# Tuning a minibinder against a cyclic-phosphate processing receiver domain

The target was the cyclic-phosphate processing Receiver domain-containing protein from Actinomycetes.

Target sequence: MKEDPAAPTPVILGIDDLRPLPRATRIARTSGEGIQLLQEHRDSFIDELWLDHDLGGDDSIMPVVTLMEEAAFNGRPFQIGTIFVHSANPIGAETVVRSLTRWNYQVRRAIA

Starting minibinder: MSPEEREARSRQARLFAEQLRREYGHNLSFEDFMALAAERFPEAMRDPEWREFADWLYERFFLQ

Predicted starting complex, target first:
């Protein structure tokens, strides 16, 4: 029986203004912070990305989604294992899932 | 074109759309947006792929 090598710690990122996301390595609380967070990982693998549509006030995840779509249009999508979309706004969540799935990201609705 | 050149162009196009959104709010028609894009990016806008990208930018910045 072979010993398995130690697995690296997964990189789990969140973009959510309120949720604690206890498994997350880093959490951005606004769309602007989310853009910066994703760009810091532009050349590295993200195991999980957790997105909420509504980020407080008039802020939403859609600038982050636009960044991700542009990256895919350019042939260099962000390297992400699975994207989970929370459903505090089911129409907003569905919009995000549809938009990112169109660009071949692996996207799932998260069960609340 | 190179991946770097493609990324630079897409960034310029997105910034262009953002600038128009700040100037016009939601008050810019698709026809006027596409005409302004053709003035700013005349070579790119002859390419169907880049016209489709411009259409997508209009959707994101003016129909949302």
């Amino acid at each position: 029986m072979k010993e398995d090598p130690a697995a690296p710690t997964p990189v789990i990122l969140g973009i959510d203004d309120l949720r604690p996301l206890p498994r997350a390595t880093r959490i951005a609380r606004t769309s602007g912070e989310g853009i910066q967070l994703l760009q810091e990982h532009r050349d590295s693998f993200i195991d999980e990305l957790w997105l909420d549509h509504d980020l407080g006030g008039d802020d939403s995840i859609m600038p982050v989604v636009t960044l991700m779509e542009e990256a895919a249009f350019n042939g260099r999508p962000f390297q992400i294992g699975t994207i989970f979309v929370h459903s505090a706004n089911p129409i907003g969540a569905e919009t995000v899932v549809r938009s990112l799935t169109r660009w071949n990201y692996q996207v799932r609705r998260a069960i609340a | 074109m190179s991946p770097e050149e493609r990324e630079a162009r897409s960034r310029q196009a997105r910034l262009f759309a953002e600038q128009l959104r700040r100037e016009y709010g939601h008050n810019l028609s698709f026809e006027d947006f596409m005409a302004l894009a053709a003035e700013r990016f005349p070579e790119a806008m002859r390419d169907p792929e880049w016209r489709e990208f411009a259409d997508w930018l209009y959707e994101r910045f003016f129909l949302q």

Every structure and binding effect described here was predicted by computer, not measured.

## 1. p.Glu7Asp + p.Glu59Leu

Glu7, in the binder's first helix, lay against target Asn74 and formed a salt bridge with Arg76. Glu59, in the fourth helix, grazed target Arg102. The pair of substitutions was expected to lower affinity, and no reliable binding pose emerged. Shortening one acid and removing the other may have weakened attraction to the target's arginines.

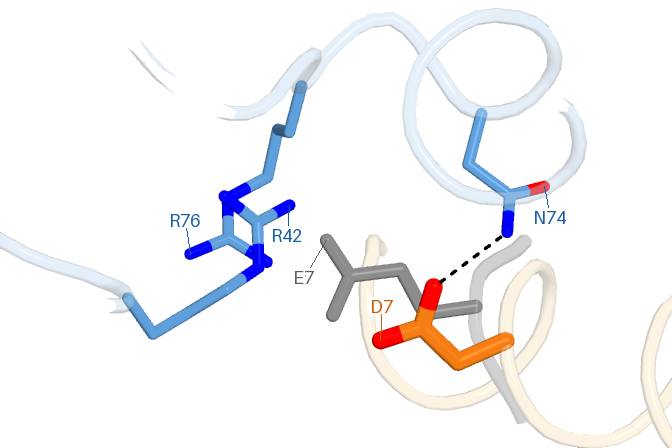
p.Glu7Asp near target Arg42, Asn74 and Arg76, with the old side chain gray, the new one orange and target residues blue. In every panel, a dashed line is a polar contact in that particular model; some don't hold up in repeat predictions, and the text doesn't count them.

## 2. p.Phe53Trp + p.Gln64Glu

Phe53, in the fourth helix, rested on target Phe73, while the terminal Gln64 brushed target Met62. The mutant's predicted affinity increased, making it the running best.

Trp53 spread across target Glu69, Glu70, Phe73 and Trp103, and Glu64 settled against Met62. Binder Trp56 also traded contact with target Thr66 for Arg102. The larger ring at 53 plausibly filled the surface better, though either substitution could have contributed.

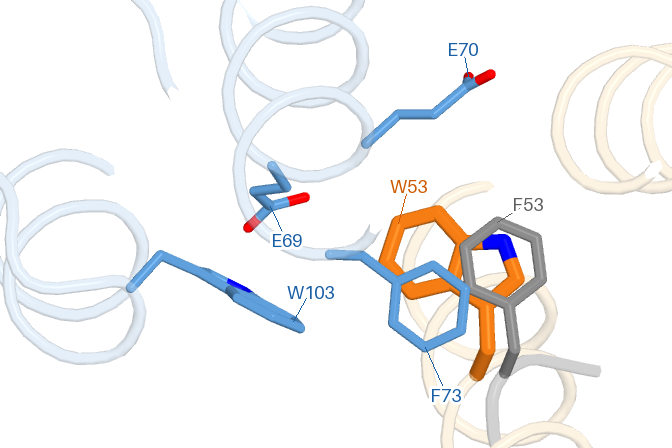
p.Phe53Trp with target Glu69, Glu70, Phe73 and Trp103.

## 3. p.Arg14Leu + p.Glu64Ser

Arg14, in the first helix, formed a salt bridge with target Glu70, and Glu64 touched target Met62. After these substitutions, modelled affinity was lower and the binder's placement uncertain. Leucine cannot pair with a carboxylate, and serine has little reach, so both were plausible costs.

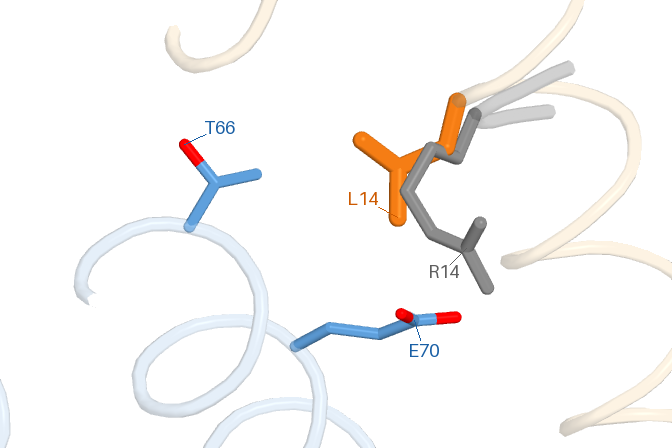
p.Arg14Leu beside target Thr66 and Glu70.

## 4. p.Arg11Leu + p.Trp53Phe

Arg11, in the first helix, hydrogen-bonded through its backbone to target Glu70. Trp53 covered the patch between target Glu69 and Trp103. Per the model, this mutant probably impaired recognition, and it could not be placed dependably. Leucine keeps the same backbone, which made the return to a smaller ring at 53 the easier explanation.

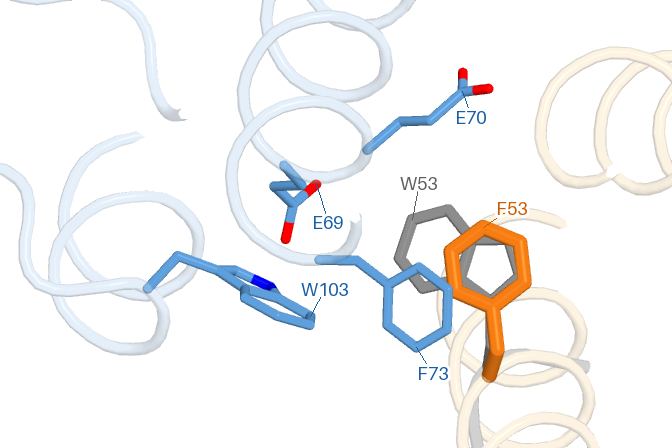
p.Trp53Phe facing target Glu69, Glu70, Phe73 and Trp103.

## 5. p.Arg6Leu + p.Glu64Asp

Arg6, in the first helix, lay along target Phe73 and Asn74 and hydrogen-bonded to the Phe73 backbone. Glu64 met target Met62. These substitutions were expected to lower affinity sharply, and the complex was poorly defined. Leucine's side chain cannot donate a hydrogen bond, which may have mattered alongside the shorter acid at 64.

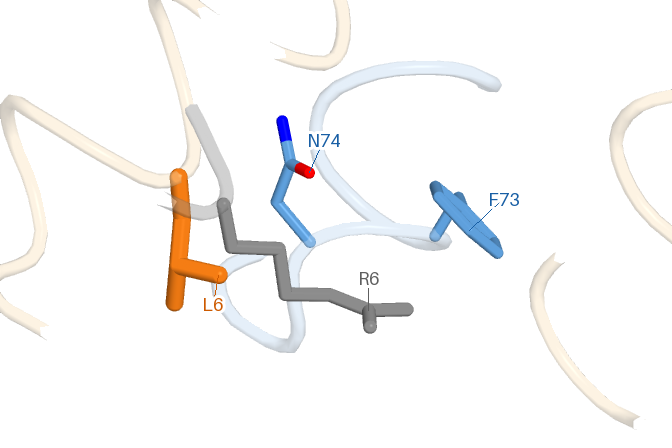
p.Arg6Leu next to target Phe73 and Asn74.

## 6. p.Arg6Glu + p.Ser10Leu

Arg6 bonded to the target's Phe73 backbone. One helical turn along, Ser10 hydrogen-bonded to target Glu70 and Asn74. Predicted affinity decreased greatly, with no trustworthy pose. Neither new side chain could supply the original hydrogen bonds, and leucine may have crowded a space suited to serine.

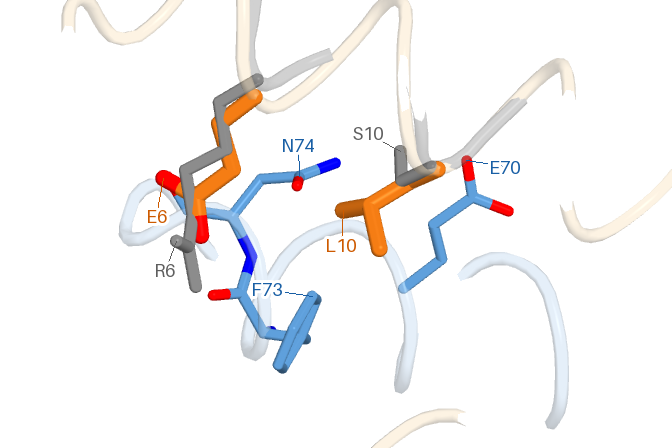
p.Ser10Leu and p.Arg6Glu, laid onto the earlier design's pose, with target Glu70, Phe73 and Asn74.

## 7. p.Glu49Lys + p.Glu64Met

Glu49, in the fourth helix, leaned on target Phe73, and Glu64 on target Met62. With both replaced, computed affinity was lower and the binding arrangement unresolved. Neither acid had a salt bridge to the target, so the contacts offered no clear explanation.

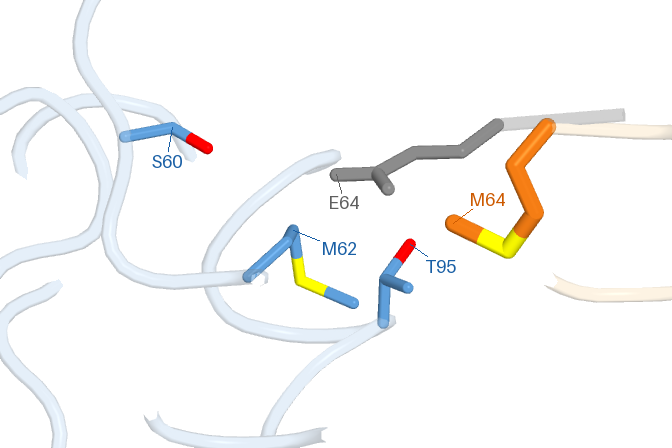
p.Glu64Met near target Ser60, Met62 and Thr95.

## 8. p.Trp50Ala + p.Trp56Asp

Both tryptophans sat in the fourth helix. Trp50 touched target Phe73, while Trp56 hydrogen-bonded to target Glu69 and nestled against Arg102 and Trp103. The model suggested severely impaired recognition and gave no convincing pose. Removing both rings probably stripped away much of the contact surface, and Asp56 would have put a negative charge near Glu69.

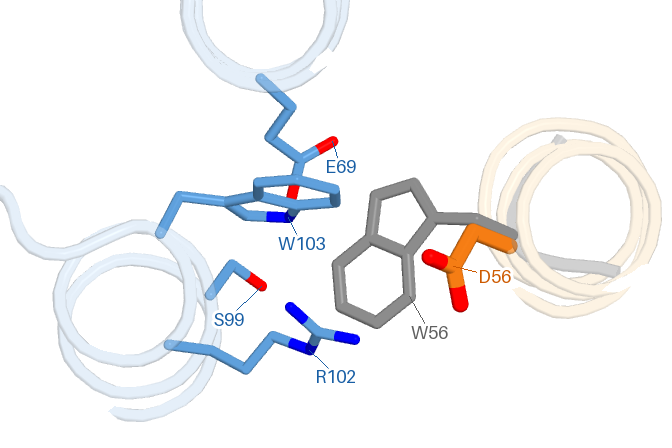
p.Trp56Asp, laid onto the earlier design's pose, with target Glu69, Ser99, Arg102 and Trp103.

## 9. p.Glu49Ile + p.Glu64Val

Glu49 and Glu64 bordered target Phe73 and Met62, respectively. Swapping them for branched hydrophobic residues was expected to lower affinity. Ile49 and Val64 kept the same partners, so the contacts did not explain the decline. Matching greasy side chains to greasy neighbors was apparently not enough.

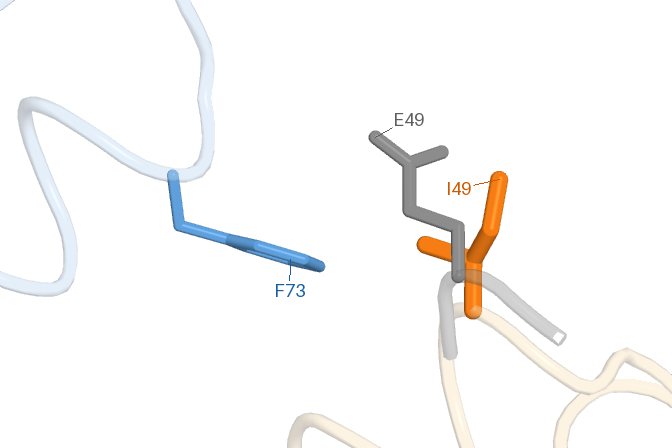
p.Glu49Ile beside target Phe73.

## 10. p.Arg6Gln + p.Glu64Phe

Arg6 engaged target Phe73 and Asn74, and Glu64 lay against target Met62. This mutant's predicted affinity decreased. Gln6 touched and hydrogen-bonded to Asn74 but lost Phe73, while Phe64 found no lasting partner. Glutamine seemed too short to do arginine's whole job, although the loss at 64 may also have counted.

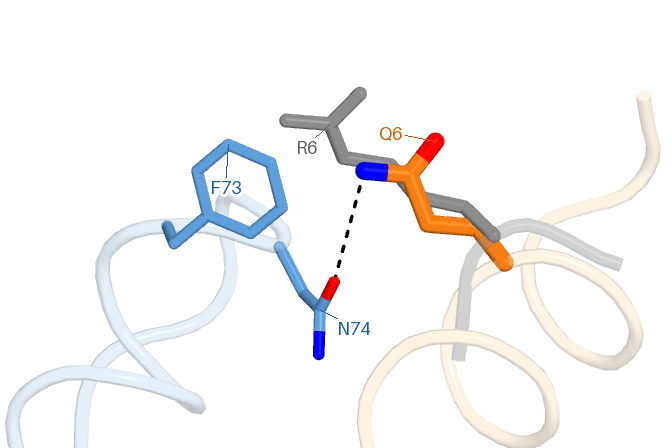
p.Arg6Gln with target Phe73 and Asn74.

## 11. p.Glu7Asn + p.Trp53Ile

Glu7 contacted target Asn74 and Arg76, while Trp53 spanned target Glu69, Glu70, Phe73 and Trp103. After the substitutions, modelled affinity was far lower, and no dependable complex emerged. Isoleucine lacks tryptophan's broad, flat face, a likely cost on top of the charge removed at 7.

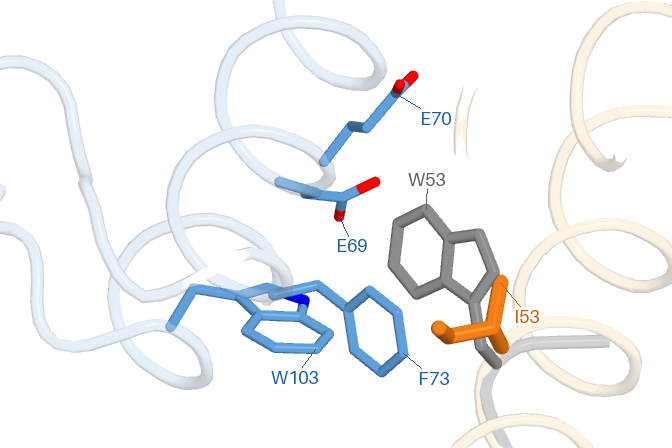
p.Trp53Ile, laid onto the earlier design's pose, with target Glu69, Glu70, Phe73 and Trp103.

## 12. p.Arg6Gln + p.Arg14Gln

These arginines held the first helix against target Phe73 and Glu70, respectively. Per the model, replacing both probably impaired recognition badly, leaving the pose in doubt. Gln6 had appeared in mutant 10 with a milder decline, hinting that losing Arg14's salt bridge cost more than losing Glu64.

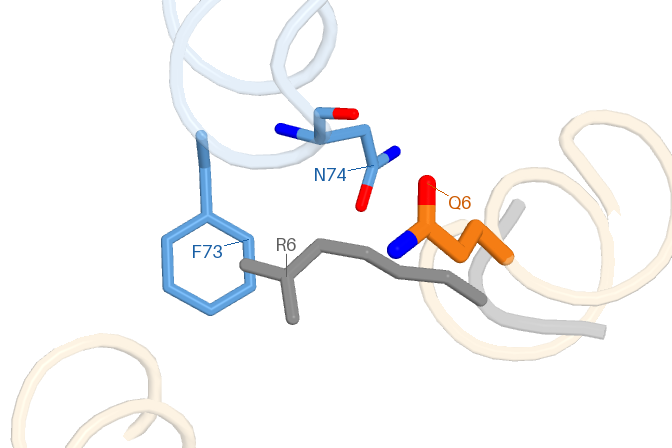
p.Arg6Gln alongside target Phe73 and Asn74.

## 13. p.Glu7Arg + p.Trp56Gln

Glu7 sat by target Asn74 and Arg76, and Trp56 by target Glu69, Arg102 and Trp103. The combination was expected to lower affinity steeply, and the binder's position was unclear. Arg7 may have repelled Arg76. Glutamine can donate a hydrogen bond, but probably could not replace the surface of Trp56's ring.

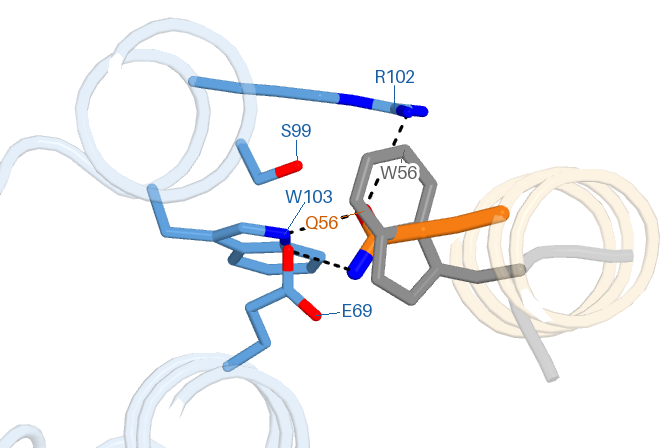
p.Trp56Gln among target Glu69, Ser99, Arg102 and Trp103.

## 14. p.Ala13Leu + p.Trp50His

Ala13, in the first helix, had no persistent target contact, while Trp50 rested on target Phe73. Predicted affinity increased, and this mutant became the running best.

His50 kept the Phe73 contact, and Leu13 stayed off the target. Elsewhere, binder Ser10 reached Phe73 and binder Arg60 gained a hydrogen bond to target Thr66. A smaller ring may have let the helices seat better, or leucine may have firmed up the binder itself.

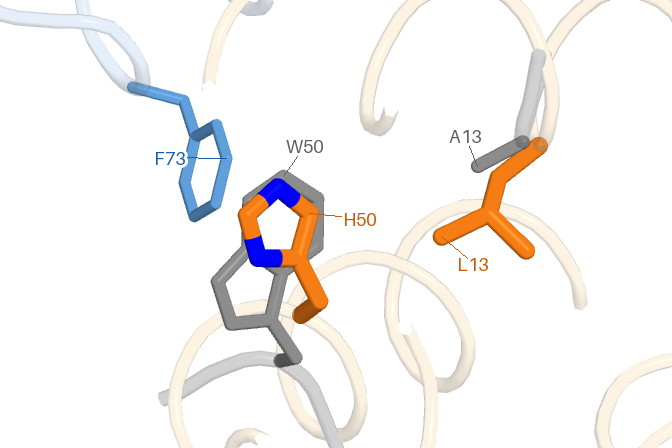
p.Trp50His and p.Ala13Leu, shown with target Phe73.

## 15. p.Glu7Met + p.Arg9Lys

By now Glu7 touched target Asn74 but no longer bridged to Arg76. Arg9, also in the first helix, had no regular target partner. After both substitutions, computed affinity was higher, and they were carried forward.

Met7 still lay against Asn74, and Lys9 made no stable contact. With the partners unchanged, the gain had no obvious explanation, but it showed that position 7 did not need an acid in this design.

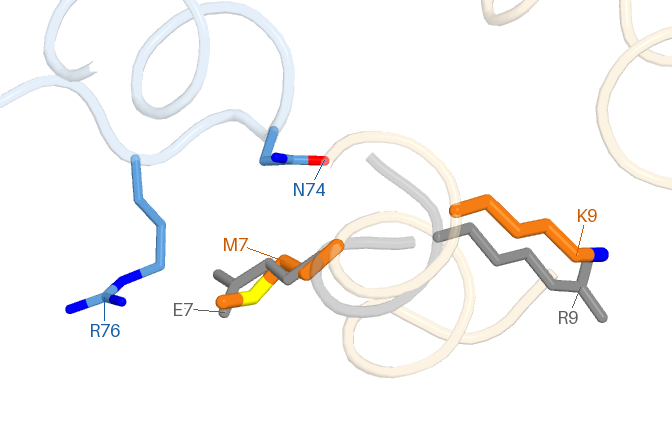
p.Glu7Met and p.Arg9Lys, shown with target Asn74 and Arg76.

## 16. p.Phe41Tyr + p.Glu49Asp

Phe41 sat in a binder loop without consistent target contact, and Glu49 flanked target Phe73. Per the model, this pair probably enhanced recognition, giving a new running best.

Asp49 retained Phe73, and Tyr41 remained off the interface, so the contacts left the gain unexplained. Unlike the lysine and isoleucine tried at 49, aspartate preserved the negative charge.

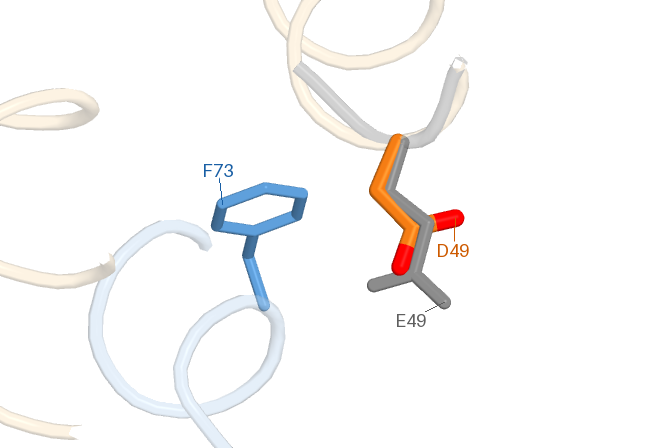
p.Glu49Asp next to target Phe73.

## 17. p.Met7Glu + p.His50Lys

Met7 contacted target Asn74, and His50 contacted target Phe73. These substitutions were expected to lower affinity substantially, and no credible pose was found. Glu7 had been tolerated in earlier designs, so suspicion fell mainly on Lys50, which replaced an aromatic ring with a flexible, charged chain.

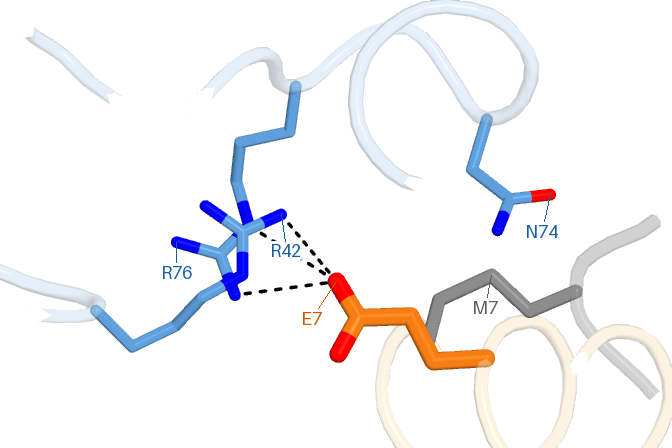
p.Met7Glu near target Arg42, Asn74 and Arg76.

## 18. p.Arg14Lys + p.Glu59Lys

Arg14 now lay against target Thr66 as well as pairing with Glu70, and Glu59 formed a salt bridge with target Arg98. Predicted affinity decreased markedly, with the pose uncertain. Lys14 kept the charge but lacked arginine's reach and forked hydrogen-bonding tip, while Lys59 may have turned attraction to Arg98 into repulsion.

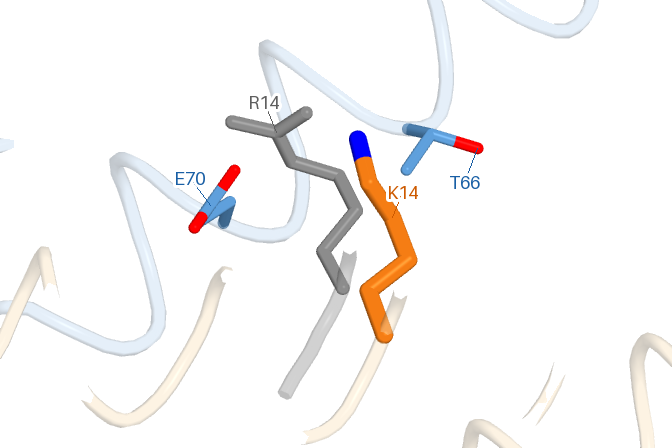
p.Arg14Lys beside target Thr66 and Glu70.

## The final design

The best design overall was mutant 16, which also carried the substitutions from mutants 2, 14 and 15. Its predicted binding was far better than the starting design's, and its interface was modelled with confidence.

Final sequence: MSPEERMAKSRQLRLFAEQLRREYGHNLSFEDFMALAAERYPEAMRDPDHREWADWLYERFFLE

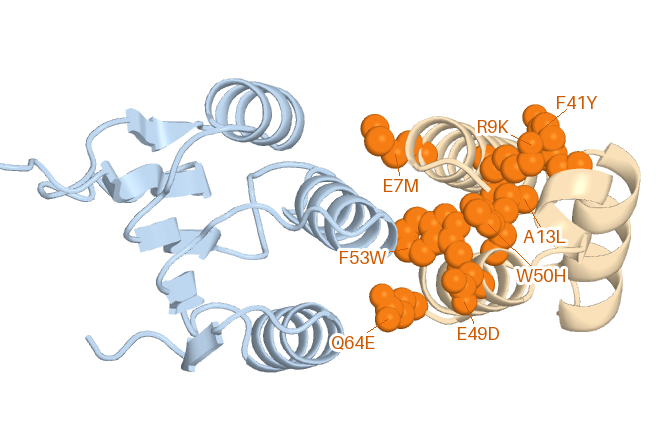
The whole final complex, with the target pale blue, the binder pale orange and side chains that differ from the start as orange spheres.

## What this target wants

The predictions favored two binder helices laid across the target's helical surface around Glu69, Glu70 and Phe73. Since substitutions came in pairs, the preferences at individual positions remain inferences.

On the fourth helix, they favored tryptophan at 53 to span target Glu69, Glu70, Phe73 and Trp103, and at 56 to hydrogen-bond with Glu69 and cover Ser99, Arg102 and Trp103. Beside Phe73, the best design had a compact ring, His50, and an acid, Asp49. Binder Glu59 paired with target Arg98, while binder Arg60, never varied, paired with Glu69 and hydrogen-bonded to Thr66 and Ser99.

On the first helix, they favored hydrogen-bond donors: Arg6 for the target's Phe73 backbone, a small Ser10 for Glu70 and Asn74, and Arg14 for the salt bridge to Glu70. Methionine suited position 7, against Asn74. At the binder's tail, every mutant that replaced Glu64 fared worse, though its role was unclear.

The predictions argued against shrinking Trp53 or Trp56, removing the ring at 50, replacing Arg6 or Arg14, enlarging Ser10, or putting positive charge at 7, 49 or 59.